# Reshaping a minibinder against Treponema pectinovorum NrdI

The target, the class Ib ribonucleoside-diphosphate reductase assembly flavoprotein NrdI: MKIIYATAHGSTRKFLDKLAVTDALELKDGSEKVSEDFILFTPTTGNGLVPENVKTFLKDNHLHLKAVVGNCSSARHAKTFGFAADSISQEYKVPVLFKYEGEGSQSDVTIMKNLIAAW

The starting 93-residue minibinder: MRILSRLYVFFRRKEFRENRVYYRFIEKVLADDGLSFEEFAEISDEDDLAEFLRRLSPEALEQLYRFFRFARRRFGPPPDFDYLIRVLRRALR

Structure prediction before any mutation:
Amino acid sequence: MKIIYATAHGSTRKFLDKLAVTDALELKDGSEKVSEDFILFTPTTGNGLVPENVKTFLKDNHLHLKAVVGNCSSARHAKTFGFAADSISQEYKVPVLFKYEGEGSQSDVTIMKNLIAAW
Amino acid sequence: MRILSRLYVFFRRKEFRENRVYYRFIEKVLADDGLSFEEFAEISDEDDLAEFLRRLSPEALEQLYRFFRFARRRFGPPPDFDYLIRVLRRALR
């Protein structure tokens, strides 16, 4: 399964490194095109919104989107915990596969590996 | 009430790939420790559930604990998630 991700502060990249994902596509401005099914990893912005590059990317590529994983920053934003993933799930009718905080614990890594393998 | 029935509200939209993935996830975590999902799903007594969960490794218990906390947040506050989370927390001590 292809992994595509956005990151604001590098937390998603670090989590994917722990997952030993070596061929994930990082979104830059969202103009990227894909021809294969993918799982999207995305942070939530400070206002609980979908990052702009993710929004742009999904306009053209959402037919290949199969699931979304939400990265959630500090407890300071607890009320907007993973809202970008929820918004994407609702708009494009795909599941939120998992949500994790920060760079992810070892347990989050193991859970995410098992969820991807169970896909 | 069996675990399968307690989780029915959680999994009743089985046509979604998400629901199959969650069944397979639980099955895999149990199977990695040599335990069956079918035995788990049929448990109705809390003491039997606690005894079953104590057969899991600490790593498997932590995975299930974190997963059901995620599921509770994702699907809202049905009492059955709180029940499972409580028994898992006891088993982790």

The site comprises a target helix running from Ser107 to Ala118, the adjoining Trp119, a loop and strand spanning Pro95 to Tyr100, and nearby residues such as Phe81. The binder faces it with helices 2 and 5.

All structures and binding outcomes here come from computation, and none has been measured. Each mutant is built from and compared with the reference, the best design so far.

## Q63V

Binder Gln63, on helix 5, rests against target Thr110 and Ile111 and hydrogen-bonds to Asn114. What happens when it becomes valine?

Predicted affinity is far higher, and this mutant becomes the reference. Val63 gives up the hydrogen bond and sits against target Ser107 and Thr110, while binder Tyr22 gains a backbone hydrogen bond to target Leu97. A compact side chain may let both helices settle more closely.

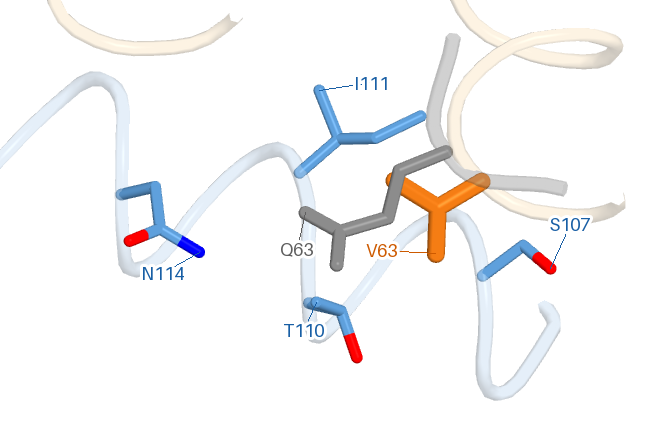
Q63V, with the old side chain gray, the new one orange, and target Ser107, Thr110, Ile111 and Asn114 blue. These views use one predicted model apiece and draw its polar contacts as dashes; the text goes by what most predictions agree on, which may be fewer bonds.

## E62L + F70Y

On helix 5, Glu62 grazes target Ser107, and Phe70 lies across target Leu97, Phe98 and Lys99. How do leucine and tyrosine fare there?

The pair ranks far worse. Leu62 has no lasting target contact, and Tyr70 exchanges target Leu97 for Phe81. The added hydroxyl may suit this largely nonpolar patch poorly, though either mutation could be responsible.

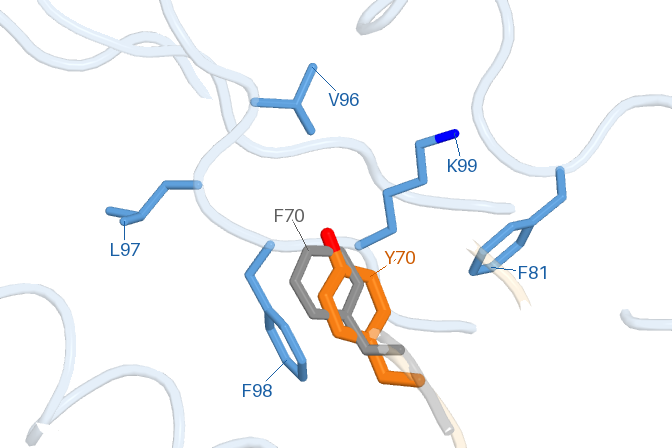
F70Y beside target Phe81, Leu97, Phe98 and Lys99.

## L7I + V21A

Binder Leu7, on helix 1, makes no persistent target contact, while Val21, on helix 2, touches target Leu115, Ala118 and Trp119. What follows from isoleucine at 7 and alanine at 21?

The calculation favors this mutant, and both mutations enter the reference. Ile7 stays off the interface, and Ala21 keeps only target Ala118. The contacts do not explain the gain, although alanine's preference for helices might contribute.

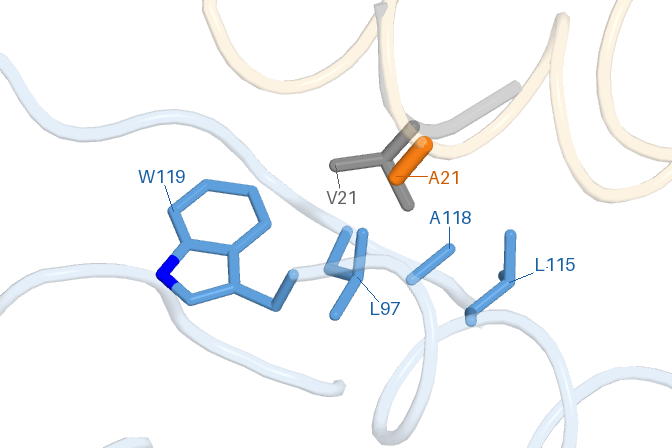
V21A near target Leu115, Ala118 and Trp119.

## R17K + R66K

Arg17, on helix 2, leans on target Trp119. Arg66, on helix 5, forms a salt bridge with target Asp108, hydrogen-bonds to the Lys99 backbone and touches Phe98, Ser107 and Ile111. Can lysine stand in for both?

The exchange is predicted to be tolerated, ranking about the same, so the reference stays. Lys17 only brushes target Trp119. Lys66 keeps the salt bridge and hydrogen-bonds to target Ser105 and Ser107, which may offset losing the backbone bond.

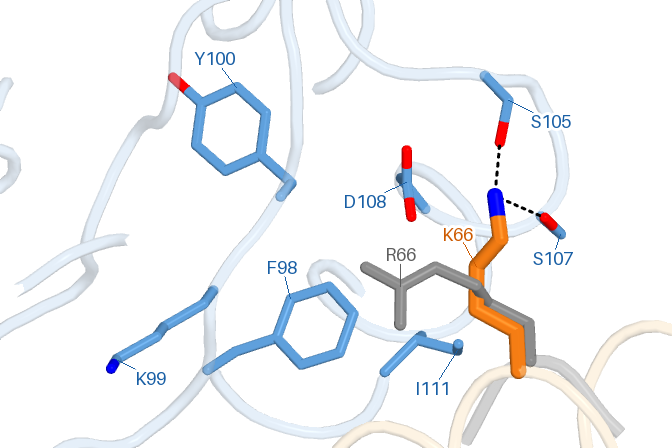
R66K with target Lys99, Ser105, Ser107, Asp108 and Ile111.

## F25R + F70Y

Phe25, on helix 2, covers target Ile111, Asn114 and Leu115, while Phe70 covers the target's Leu97 to Lys99. What do arginine at 25 and tyrosine at 70 do?

By the model, this mutant is far less likely to bind, and it cannot be placed reliably on the target. A charge against nonpolar residues is plausibly costly, but the tyrosine may share the blame.

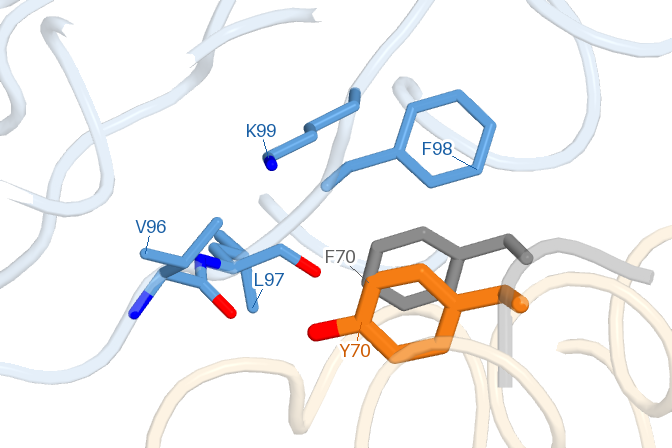
F70Y overlaid on the reference pose, beside target Leu97, Phe98 and Lys99.

## Y22H + V63A

Tyr22, on helix 2, hydrogen-bonds to the backbone of target Val96 and Leu97 and contacts Leu97 and Leu115. Val63 meets target Ser107 and Thr110. How do histidine and alanine compare?

They are strongly disfavored by the calculation. His22 loses the Val96 bond, Ala63 merely skims target Ile111, and binder Arg66 sheds several contacts. Both replacements may be too short for their positions.

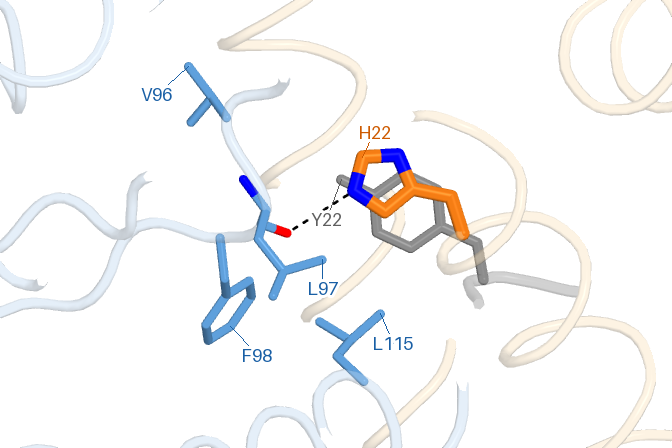
Y22H against target Val96, Leu97 and Leu115.

## E18S + F67W

Glu18, on helix 2, rests on target Pro95, and Phe67, on helix 5, on target Ile111. What if the first shrinks to serine and the second grows to tryptophan?

The combination is predicted to be severely damaging, and no dependable binding arrangement emerges. Serine may fall short of the proline, or tryptophan may crowd the target helix.

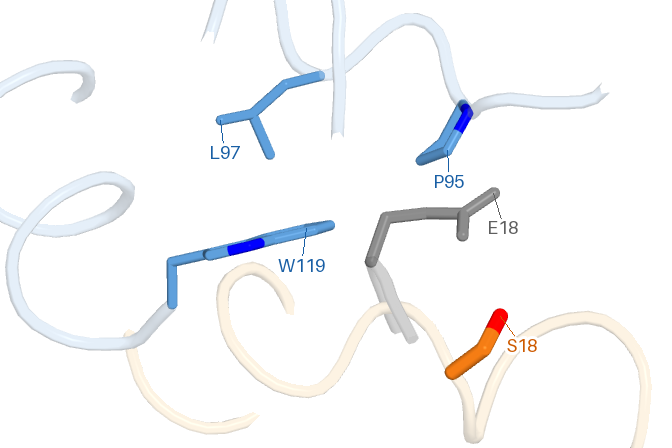
E18S overlaid on the reference pose, near target Pro95, Leu97 and Trp119.

## E18D + R24K

Glu18 touches target Pro95, and Arg24, also on helix 2, lies against target Ala118 and hydrogen-bonds to its backbone. What comes of aspartate and lysine, which preserve the charges?

Predicted affinity is much lower. Asp18 touches target Pro95 and Trp119, while Lys24 stays on Ala118 without the hydrogen bond. That lost bond, or aspartate's weaker helix propensity, could account for the drop.

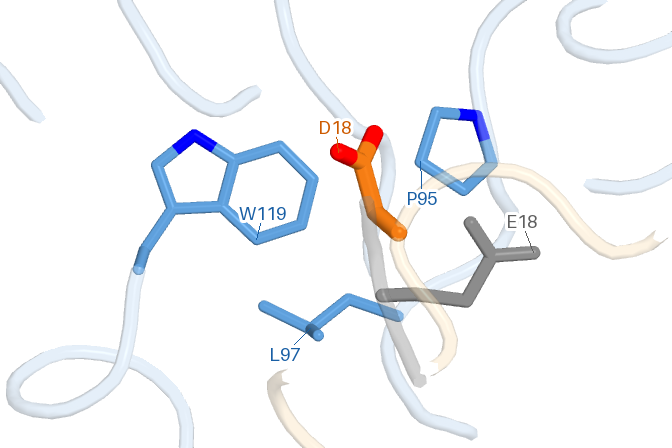
E18D with target Pro95, Leu97 and Trp119.

## F25Y + V63N

Phe25 and Val63 both face the target helix, at Ile111, Asn114 and Leu115 and at Ser107 and Thr110 respectively. What is the effect of tyrosine at 25 and asparagine at 63?

This mutant ranks worse. Tyr25 loses target Leu115, while Asn63 adds a hydrogen bond to target Ser107. The bond may not repay the cost of taking polar groups out of water.

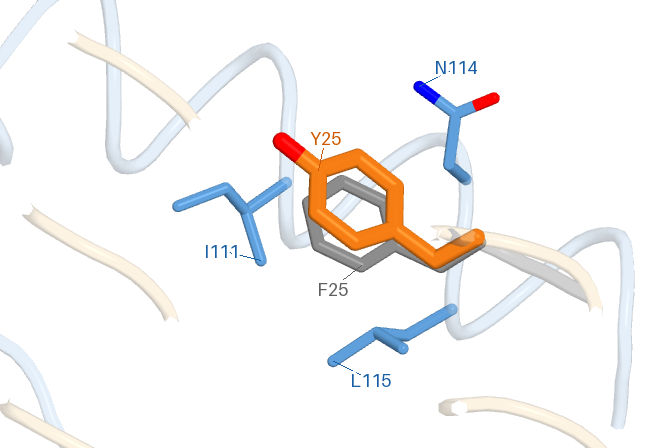
F25Y facing target Ile111, Asn114 and Leu115.

## V63F + R66W

Val63 sits by target Ser107 and Thr110, and Arg66 pairs with target Asp108 and the Lys99 backbone. How does the site respond to phenylalanine and tryptophan?

The calculation heavily disfavors them and leaves the binder's placement uncertain. Two large rings a helical turn apart probably crowd the site, and tryptophan cannot form the salt bridge.

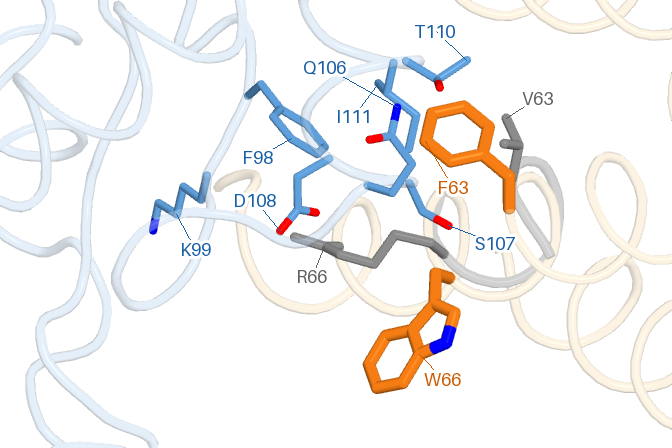
V63F + R66W overlaid on the reference pose, near target Lys99, Ser107, Asp108 and Thr110.

## E42R + R74Q

Glu42, on helix 3, has no regular target partner, and Arg74, on helix 5, only grazes target Val96. What happens with arginine at 42 and glutamine at 74?

The pair is predicted to be advantageous, and both join the reference. Arg42 remains off the interface, but Gln74 rests on target Val96 and hydrogen-bonds to Asp86 and Lys99. A neutral amide can both donate and accept bonds, making it the likelier contributor, though it is not tested alone.

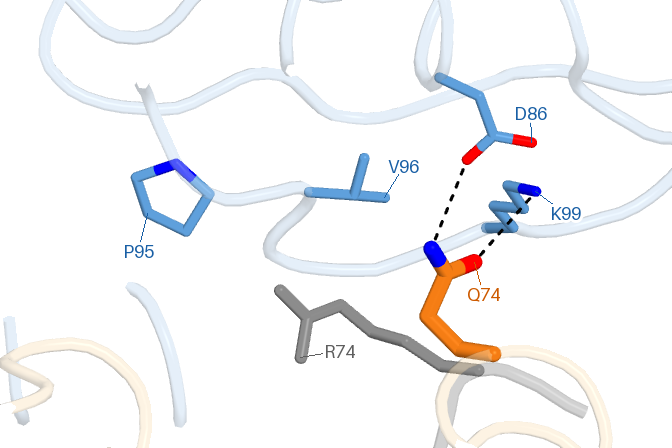
R74Q with target Asp86, Val96 and Lys99.

## F25L

Binder Phe25 spans target Ile111, Asn114 and Leu115. Can leucine, also nonpolar, do the same job?

Predicted affinity is lower. Leu25 touches the same three residues, though binder Arg17 loses a hydrogen bond to the target's Trp119 backbone. This lone mutation suggests that the broad, flat ring fits better than a branched chain.

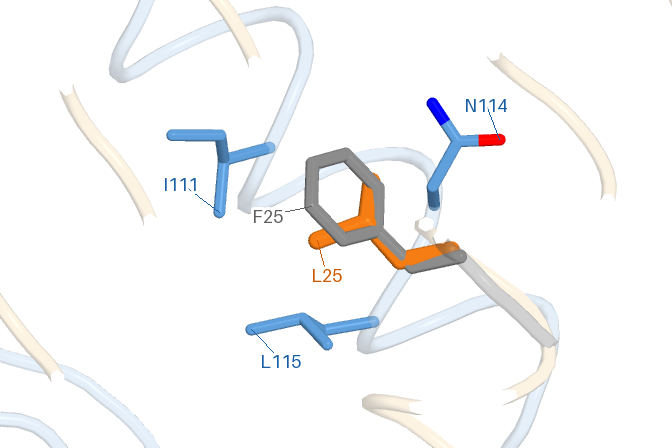
F25L against target Ile111, Asn114 and Leu115.

## K28R + R66Y

Lys28, on helix 2, lightly touches target Asn114, while Arg66 bonds to target Asp108 and Lys99 and contacts Ser107 and Ile111. How do arginine at 28 and tyrosine at 66 fare?

The mutant is less likely to bind, by the model. Arg28 remains marginal, and Tyr66 keeps only target Ser107. Since the mutant with Lys66 is tolerated, losing the positive charge is a plausible cause.

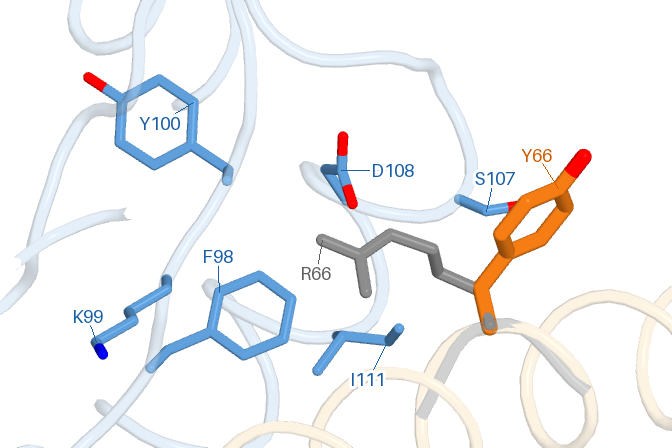
R66Y near target Lys99, Ser107, Asp108 and Ile111.

## Y22W + R24W

Tyr22 hydrogen-bonds to the target backbone at Val96 and Leu97, and Arg24 does so at Ala118. What if both become tryptophan?

The result ranks much worse. Trp22 loses the bond to target Val96 and its contact with Leu115, and Trp24 touches Ala118 without bonding. Binder Arg17 and Glu18 also lose their partners, suggesting that the bulk displaces helix 2.

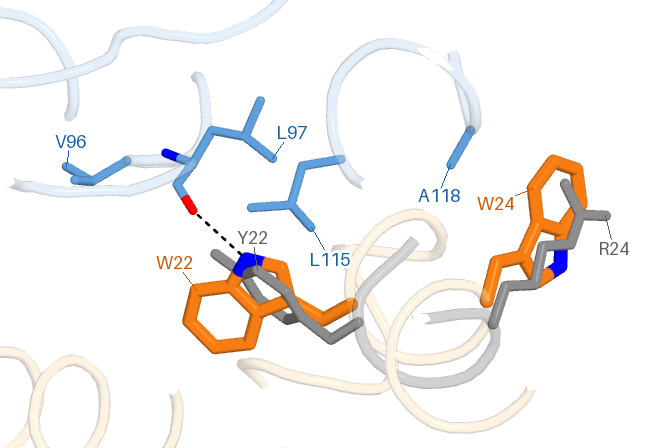
Y22W + R24W with target Val96, Leu97, Leu115 and Ala118.

## E18L + F67L

Glu18 meets target Pro95, and Phe67 meets target Ile111. How does leucine serve at each?

These mutations are predicted to be highly damaging. Leu18 touches target Pro95, Leu97 and Trp119, and Leu67 retains Ile111, but binder Tyr22 and Arg66 each lose a backbone hydrogen bond. Leu18 may intrude on Tyr22, or Leu67 may underfill its space.

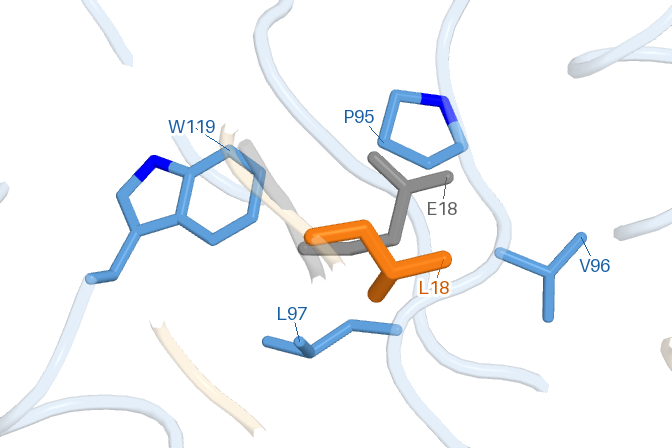
E18L among target Pro95, Leu97 and Trp119.

## E62L + F70L

Glu62 skims target Ser107, and Phe70 now lies on target Phe98 and Lys99. What do two leucines bring?

The mutant is far less likely to bind, by the model, which finds no trustworthy complex. Leucine may cover the strand less well than a ring, but E62L is not tested alone and could contribute.

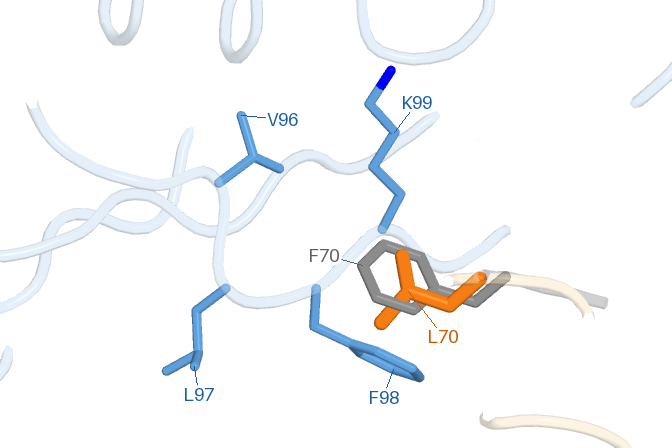
F70L overlaid on the reference pose, beside target Leu97, Phe98 and Lys99.

## The final design

The best design carries L7I + V21A + E42R + Q63V + R74Q. It ranks far better than the start, with a confidently predicted interface.

Its sequence: MRILSRIYVFFRRKEFRENRAYYRFIEKVLADDGLSFEEFARISDEDDLAEFLRRLSPEALEVLYRFFRFARRQFGPPPDFDYLIRVLRRALR

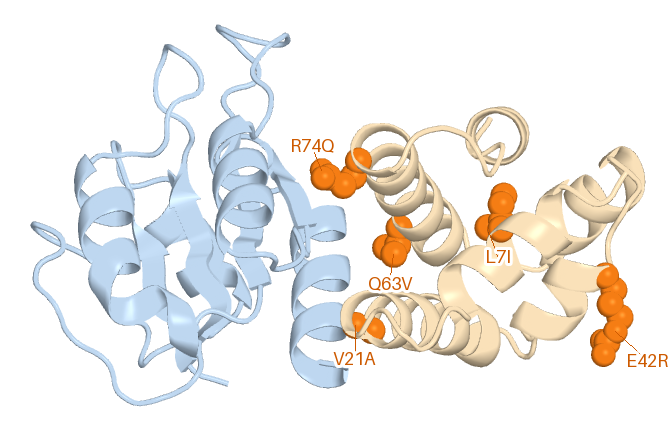
The final complex, with the target pale blue, the binder pale orange and the side chains that differ from the start as orange spheres.

## What this target wants

The predictions favor a nonpolar center, with binder Phe25 and Phe67 on target Ile111, Phe70 on the strand, and compact Val63 by Ser107 and Thr110. Only Q63V and F25L are tested alone, so the other preferences are inferred from pairs.

Around that center, the model favors binder Tyr22 and Arg24 bonding to the target backbone, arginine or lysine at 66 opposite target Asp108, and Gln74 reaching target Asp86 and Lys99. Binder Glu18 appears worth keeping, and alanine suffices at 21.

The predictions argue against bulkier rings at binder positions 22, 24, 63, 66 and 67, against polar groups or leucine replacing the central phenylalanines, and against trading backbone hydrogen bonds for extra nonpolar contact.